Scientist: The target is a DUF2200 domain-containing protein from the Terrabacteria group: MDAAIRWLTGFDDDALSYHLGAGITFAHFFAEARINPGTAKITGTVCGVRVETLEDPLMQQIRWLDKLVDELAKGRPLQKILRD

The starting design is a 94-residue minibinder: QLFNLVLSEESFDGVQSLAFLAYLKGKGELLFMRIFKKEDSDEVEVQVLGDNKRVSRKFDLNDPKDRKKGEKLLNGDPKAIEEIFEELVKELLN

Folding the sequences together gives this model.
């Protein structure tokens, strides 16, 4: 989980721990992030929504996270989850 | 006790959902929680997800036993969310 979130957001371990400890919104969380350009390769469905068709940047960022987490929960190897 | 919850509420393409990123302080484990309902369904689903693990609970809004709790969860009621999260985490770690 932590490695996927660090890949998505560009946070190191200290930054991730800080934001989680602060109890902030996803809007604040992603505002501090440097989104990985490999997110352009994230496609498919999560919760009945195709992530590549979202127009709202914040909703898209949340669904990128949701898609990565869905794959982690299904036991996919991290190397296949992270999109170069 | 739920630490570091990040609440998001959204509705698009006929899906109402909430998402949370939760940290289990005692385990040092980061979990993802989602609550969602499709527009054409009377079923609220709650999931807690981690590495190689998932638990879920379904609430039927047509069942009087489930309706009140399911509606509270969709409305983001903090007490209802904390209670279901604690239940599902116990199941996940069992």
């Amino acid at each position: 989980m932590d490695a996927a979130i660090r890949w998505l957001t560009g946070f190191d371990d200290d930054a991730l721990s800080y934001h989680l400890g602060a109890g902030i919104t996803f809007a604040h969380f992603f505002a501090e992030a440097r989104i990985n350009p490999g997110t352009a390769k994230i496609t498919g469905t999560v919760c009945g929504v195709r992530v590549e068709t979202l127009e709202d940047p914040l909703m898209q960022q949340i669904r990128w996270l949701d898609k990565l987490v869905d794959e982690l929960a299904k036991g996919r190897p991290l190397q296949k989850i992270l999109r170069d | 006790q739920l630490f570091n919850l990040v609440l998001s509420e959204e509705s698009f393409d006929g899906v109402q959902s909430l998402a949370f990123l939760a940290y289990l302080k005692g385990k040092g484990e980061l979990l993802f929680m989602r609550i969602f309902k499709k527009e054409d369904s009377d079923e609220v689903e709650v999931q807690v997800l981690g590495d190689n693990k998932r638990v879920s609970r379904k609430f039927d809004l047509n069942d009087p036993k489930d309706r009140k709790k399911g509606e509270k969860l969709l409305n983001g009621d903090p007490k209802a969310i904390e209670e279901i999260f604690e239940e599902l985490v116990k199941e996940l770690l069992n």

How does it sit?

Colleague: All structures and binding outcomes here come from computation, not measurement. The binder lays its strands across a mostly helical surface. Its Val6, Leu21 and Leu30 cover a hydrophobic patch that includes target Ile5, Leu20 and Phe26, while its Phe32 and Leu49 rest on target Val69. Binder Arg34 forms salt bridges with target Asp66 and Asp70.

Scientist: With tyrosine in place of the binder's Leu49 and glutamate in place of its Asp51, does it become less sticky toward the target?

Colleague: Yes, far less sticky, by prediction. Tyr49 still meets target Val69 and Ala73, and Glu51 keeps the hydrogen bond to target Met1. But binder Arg34 loses target Asp70, and binder Asn52 loses its backbone bond to target Leu72. The larger side chains may unseat this region, though neither can be blamed alone.

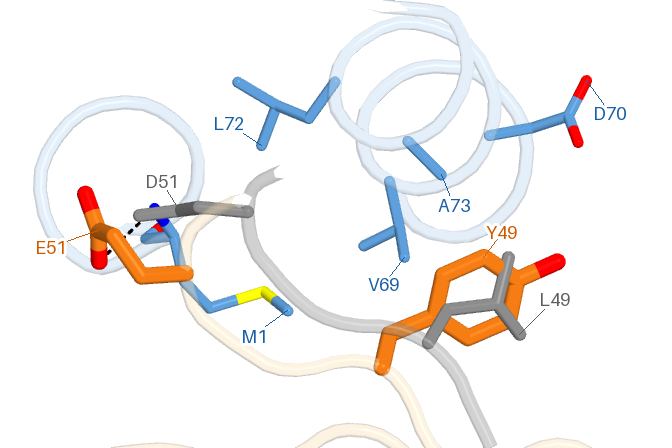
Tyr49 and Glu51 near target Met1, Val69 and Ala73, with old side chains gray, new ones orange and target residues blue. These views use one predicted model apiece and draw its polar contacts as dashes; some don't hold up in repeat predictions, and the text doesn't count them.

Scientist: Do arginine in place of Val6 and glycine in place of Asn52 make the association less stable?

Colleague: Yes, it is predicted to be less stable. Valine on the first strand nestles against target Ile24, Thr25 and Phe26, which the long, charged arginine only grazes. Gly52, in a loop, loses the backbone bond to target Leu72. Either loss could matter.

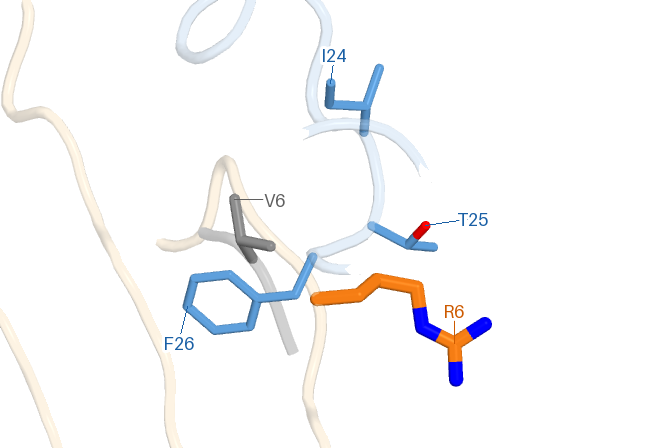
Arginine in place of Val6, by target Ile24, Thr25 and Phe26.

Scientist: Is the mutant with isoleucine in place of Leu21 a worse binder than the incumbent?

Colleague: No, it is expected to bind about the same. This second-strand residue keeps target Leu20 and Phe26, trading Ile5 for Phe29 and Leu65. Equal hydrophobic bulk seems to serve equally well. The starting design remains the incumbent.

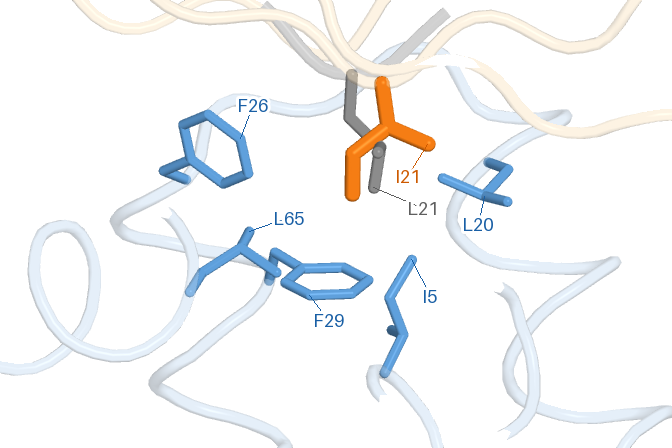
Isoleucine in place of Leu21, among target Ile5, Leu20, Phe26, Phe29 and Leu65.

Scientist: Do lysine in place of Asn4 and phenylalanine in place of Leu30 render the binder less effective?

Colleague: No, it is modelled as equally effective. Lys4 gives up asparagine's hydrogen bond to the backbone of target Leu20, while Phe30, on the third strand, extends leucine's contacts to target Leu16. The effects may cancel or both be small. Neither swap is kept.

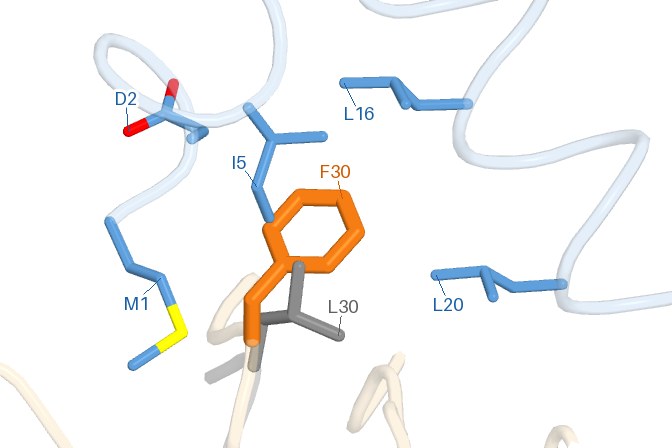
Phenylalanine in place of Leu30, by target Met1, Ile5, Leu16 and Leu20.

Scientist: With tyrosine in place of Leu7, does the binder attach better than before?

Colleague: Yes, it is predicted to attach better, and becomes the incumbent. Leucine only brushes target Thr25 and Phe26, whereas Tyr7 makes a backbone-to-backbone hydrogen bond with Phe26. That bond does not use the ring, so tyrosine may help by settling the first strand into position.

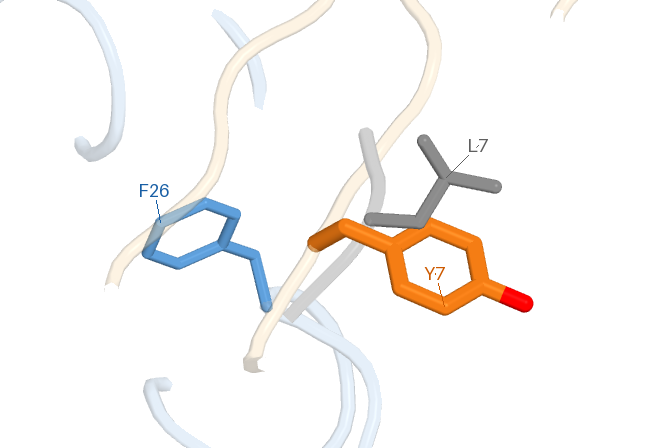
Tyrosine in place of Leu7, beside target Phe26.

Scientist: Does leucine in place of Asn52 leave it less sticky?

Colleague: Yes, less sticky in the prediction. Leu52 keeps the backbone bond to target Leu72 and adds contact with target Gly75, while binder Val6 slips off target Ile24. The local contacts do not explain the decline; perhaps asparagine suits the loop's shape better.

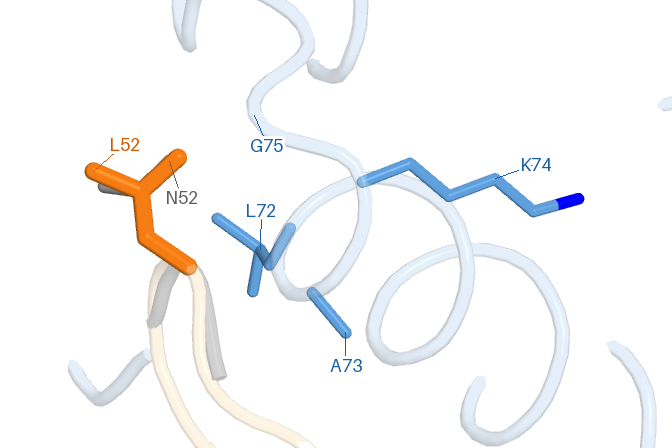
Leucine in place of Asn52, next to target Leu72 through Gly75.

Scientist: Do valine in place of Glu10 and tyrosine in place of Leu30 destabilize the association?

Colleague: No, computed stability is about the same. Val10 loses glutamate's contact with target Met59 and its salt bridge to target Arg63, while Tyr30 reaches target Leu16. A gain could be masking a loss, but the pair cannot show that. The incumbent stays.

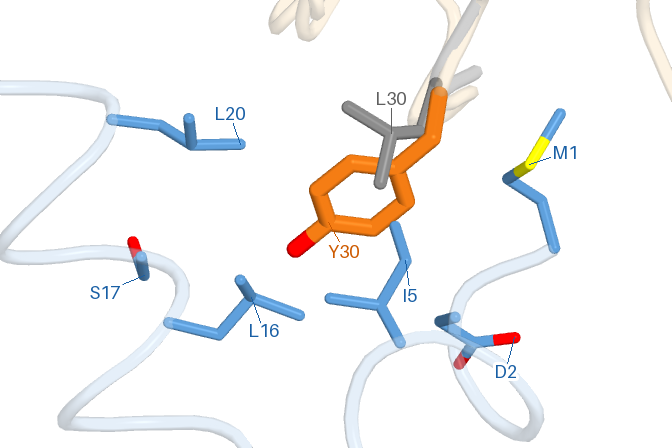
Tyrosine in place of Leu30, by target Met1, Ile5, Leu16 and Leu20.

Scientist: Is it a worse binder with arginine in place of Ser8 and phenylalanine in place of Leu30?

Colleague: Yes, it is predicted to bind worse. Phe30 again reaches target Leu16, but Arg8 loses serine's contact with target Phe26. Binder Val6 also leaves target Ile24 through Phe26 as binder Leu5 moves in. That suggests a displaced first strand and casts suspicion on the bulky arginine, without isolating it.

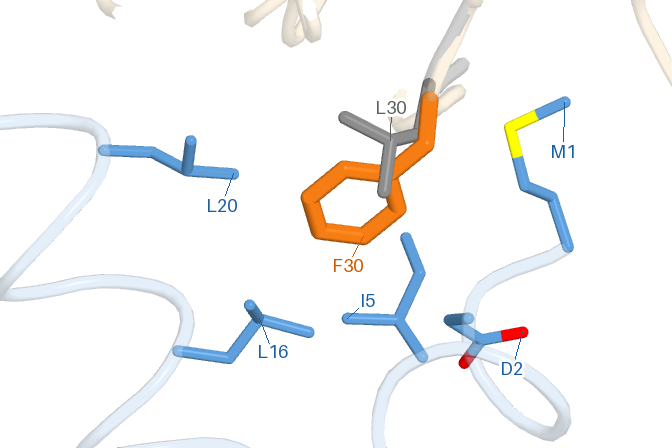
Phenylalanine in place of Leu30, with target Met1, Asp2, Ile5, Leu16 and Leu20.

Scientist: Does aspartate in place of Glu10 make it less effective?

Colleague: No, it should be equally effective, going by the model. The shorter acid still touches target Met59 and pairs with target Arg63, so either length appears to fit. Glu10 stays.

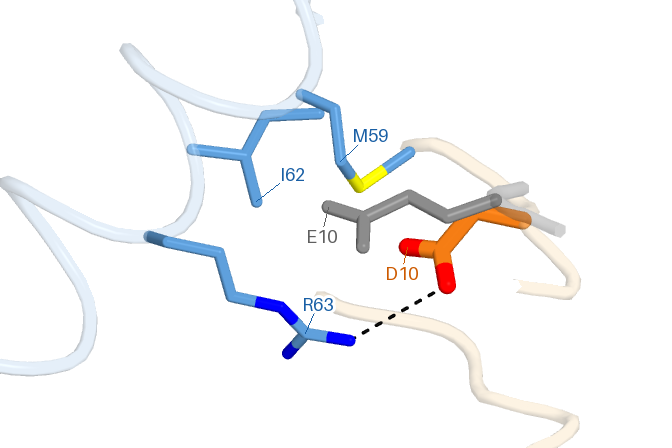
Aspartate in place of Glu10, near target Met59, Ile62 and Arg63.

Scientist: Does it attach better with histidine in place of Ala19 and tyrosine in place of Leu30?

Colleague: Yes, the prediction is better attachment, and the new incumbent carries both alongside Tyr7. Alanine on the second strand hardly reaches the target. His19 lies against target Ile62 and hydrogen-bonds to target Arg63 and Asp66, as suits a ring that can both donate and accept. Tyr30 adds target Leu16. Filling a gap with polar partners plausibly helps, but the credit belongs to the pair.

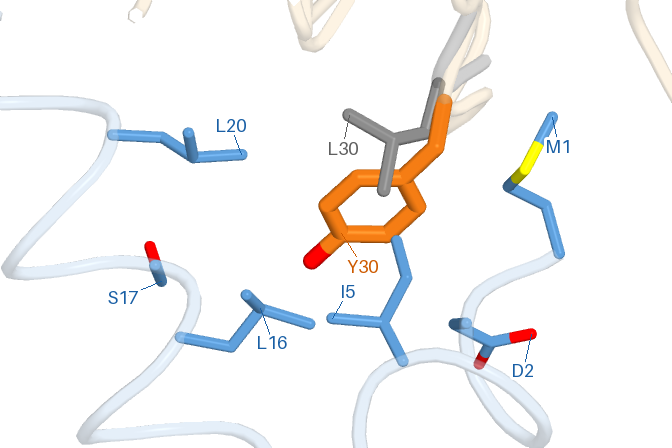
Tyrosine in place of Leu30, with target Met1, Asp2, Ile5, Leu16, Ser17 and Leu20.

Scientist: With asparagine in place of Leu5 and tryptophan in place of Leu49, does it become less sticky?

Colleague: Yes, much less sticky, as modelled. Position 5 is marginal to the interface either way. Trp49, on the fourth strand, keeps target Val69 but loses Ala73. Binder Lys53 also loses its backbone bond to that alanine, and binder Arg34 its bridge to target Asp70. As with Tyr49, a large ring may crowd this helix, though both came with another swap.

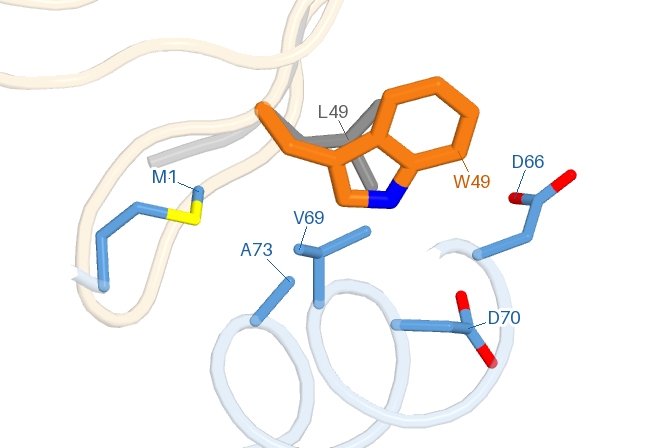
Tryptophan in place of Leu49, near target Val69, Asp70 and Ala73.

Scientist: Does isoleucine in place of Val6 make the association less stable?

Colleague: No, predicted stability is about the same. Isoleucine preserves valine's branched, nonpolar character and its contacts, and also reaches target Phe29. There seems to be room for the extra carbon but no clear reward, so Val6 stays.

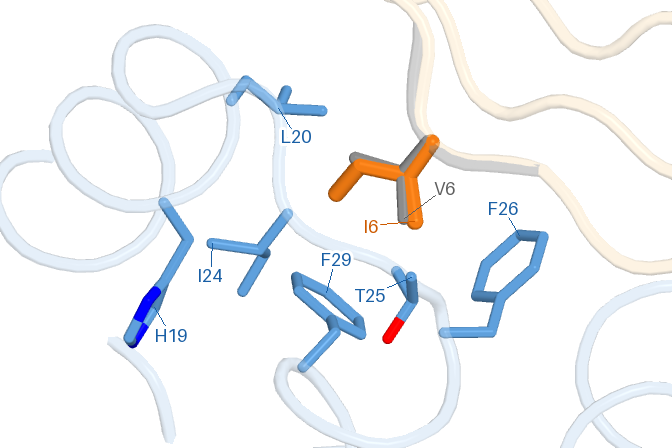
Isoleucine in place of Val6, among target Leu20, Ile24, Thr25, Phe26 and Phe29.

Scientist: Is it worse than the incumbent with alanine in place of Leu5 and glycine in place of Leu21?

Colleague: Yes, it is expected to bind far worse. Ala5 picks up target Thr25, but Gly21 abandons target Ile5 and Leu20 and scarcely meets Phe26. Removing that side chain probably leaves a cavity, and glycine favors strands poorly, although Ala5 may contribute too.

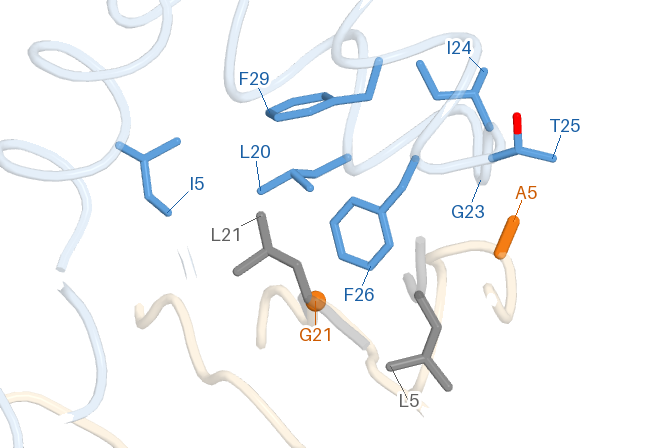
Glycine in place of Leu21 and alanine in place of Leu5, near target Ile5, Leu20, Thr25 and Phe26.

Scientist: Does threonine in place of Leu21 render it less effective?

Colleague: Yes, far less effective, according to the prediction. Thr21 keeps target Leu20 but loses Ile5 and Phe26, and binder Val6 loses target Ile24 and Thr25. This lone swap suggests that a small, polar side chain fits the hydrophobic patch badly.

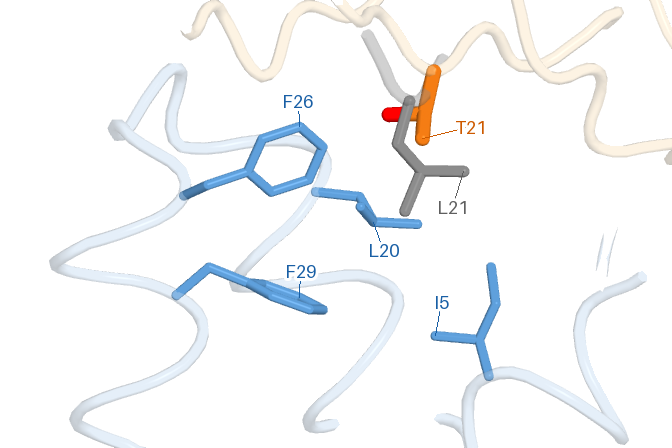
Threonine in place of Leu21, facing target Ile5, Leu20, Phe26 and Phe29.

Scientist: With valine in place of Leu21, does it attach better?

Colleague: No, it is computed to attach less well. Valine holds target Leu20 and Phe26 but falls short of Ile5. It resembles threonine in shape, lacks the hydroxyl and costs less, so both size and hydrophobicity appear to count.

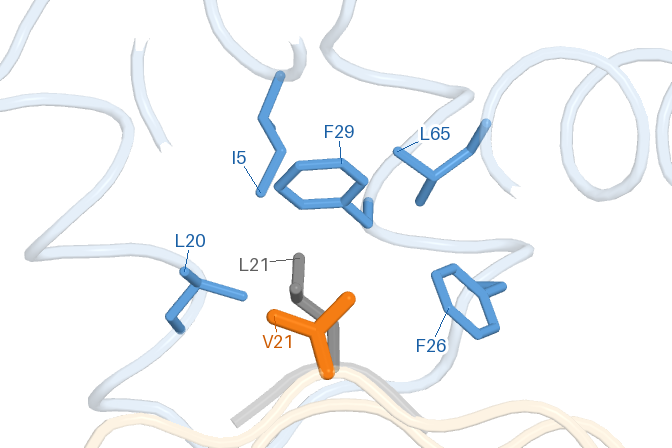
Valine in place of Leu21, facing target Ile5, Leu20 and Phe26.

Scientist: Do isoleucine in place of Leu21 and leucine in place of Phe36 make it less sticky?

Colleague: Yes, it is predicted to be less sticky. Ile21 keeps leucine's partners and adds target Phe29, and Leu36 still touches target Cys47. Elsewhere, binder Phe12 loses target Val49 and binder Tyr30 loses target Ile5. Isoleucine alone was neutral, which points toward the missing ring at 36, but that was in the starting design.

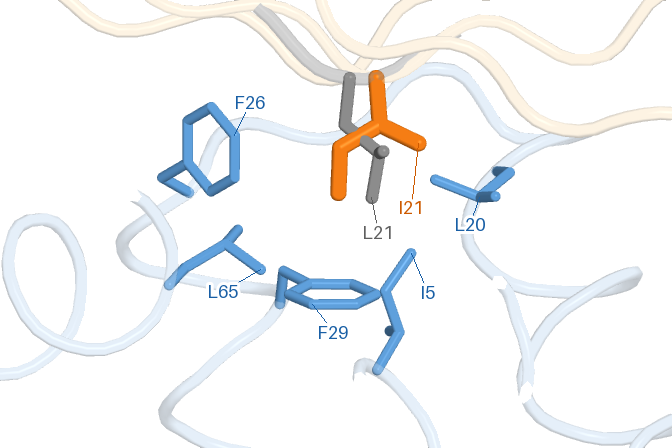
Isoleucine in place of Leu21, with target Ile5, Leu20, Phe26 and Phe29.

Scientist: Do serine in place of Asn4 and phenylalanine in place of Leu31 lower the association's stability?

Colleague: Yes, modelled stability falls. Ser4 gains a hydrogen bond to the backbone of target Leu20 but loses Gly21, and binder Val15 loses target Val49. Position 31 only skims target Met1 with either residue. These contacts offer no clear explanation.

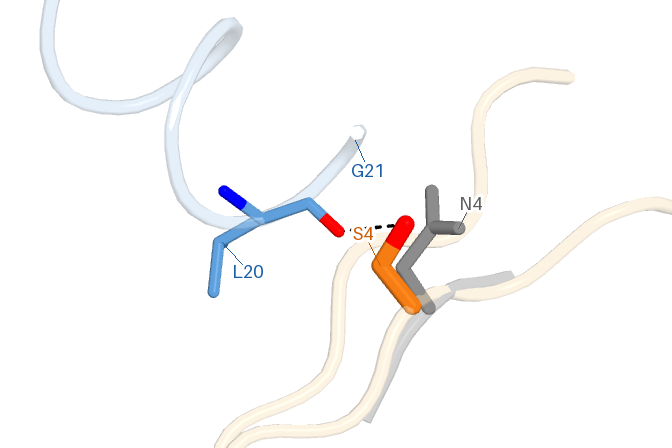
Serine in place of Asn4, beside target Leu20 and Gly21.

Scientist: Is it a worse binder with histidine in place of Tyr23 and valine in place of Asn52?

Colleague: Yes, it is predicted to bind worse. His23 sits more firmly against target Leu20, and Val52 keeps target Leu72 while adding Gly75. However, binder Lys53 loses its backbone bond to target Ala73. Branched valine may strain the loop, though His23 could share the blame.

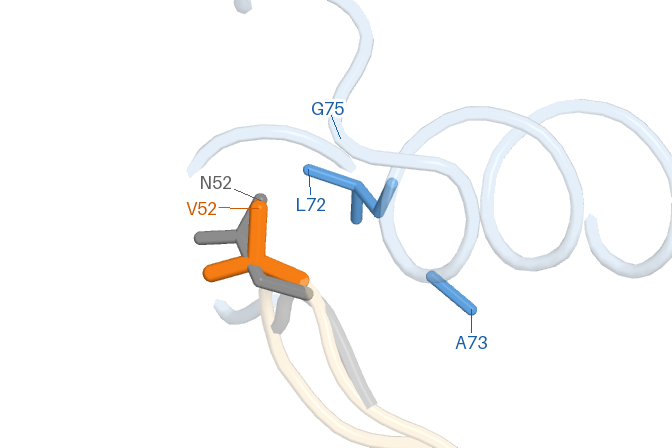
Valine in place of Asn52, next to target Leu72, Ala73 and Gly75.

Scientist: Which design is best overall?

Colleague: The one with Tyr7, His19 and Tyr30. Its interface is confidently modelled, and it is predicted to bind far better than the start: QLFNLVYSEESFDGVQSLHFLAYLKGKGEYLFMRIFKKEDSDEVEVQVLGDNKRVSRKFDLNDPKDRKKGEKLLNGDPKAIEEIFEELVKELLN

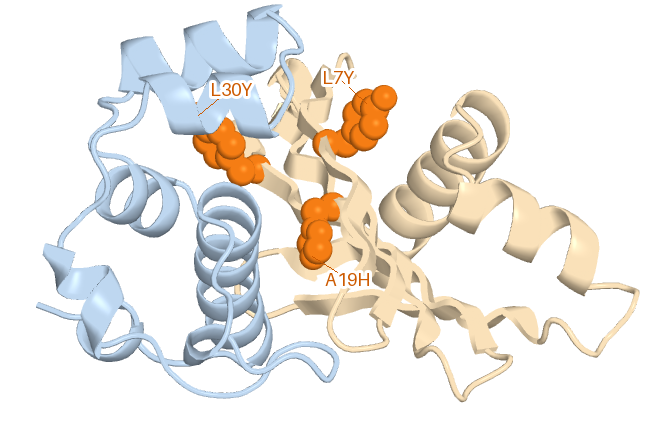
The final complex, with the target pale blue, the binder pale orange and the changed side chains as orange spheres.

Scientist: So what does this target want from a binder?

Colleague: The predictions favor covering the patch around target Ile5, Leu20 and Phe26 with leucine or isoleucine at binder position 21 and valine or isoleucine at 6. They favor tyrosine at 7, and histidine at 19 facing target Arg63 and Asp66, together with tyrosine at 30. Either acid serves at 10. Binder Phe32 and Arg34 hold the helix bearing target Asp66, Val69 and Asp70, though neither is varied here.

They disfavor small or polar residues at 21 and leucine at 52, where asparagine looks safest. More tentatively, since the evidence comes from paired swaps, they argue against large rings at 49, arginine at 6 or 8, and giving up Phe36.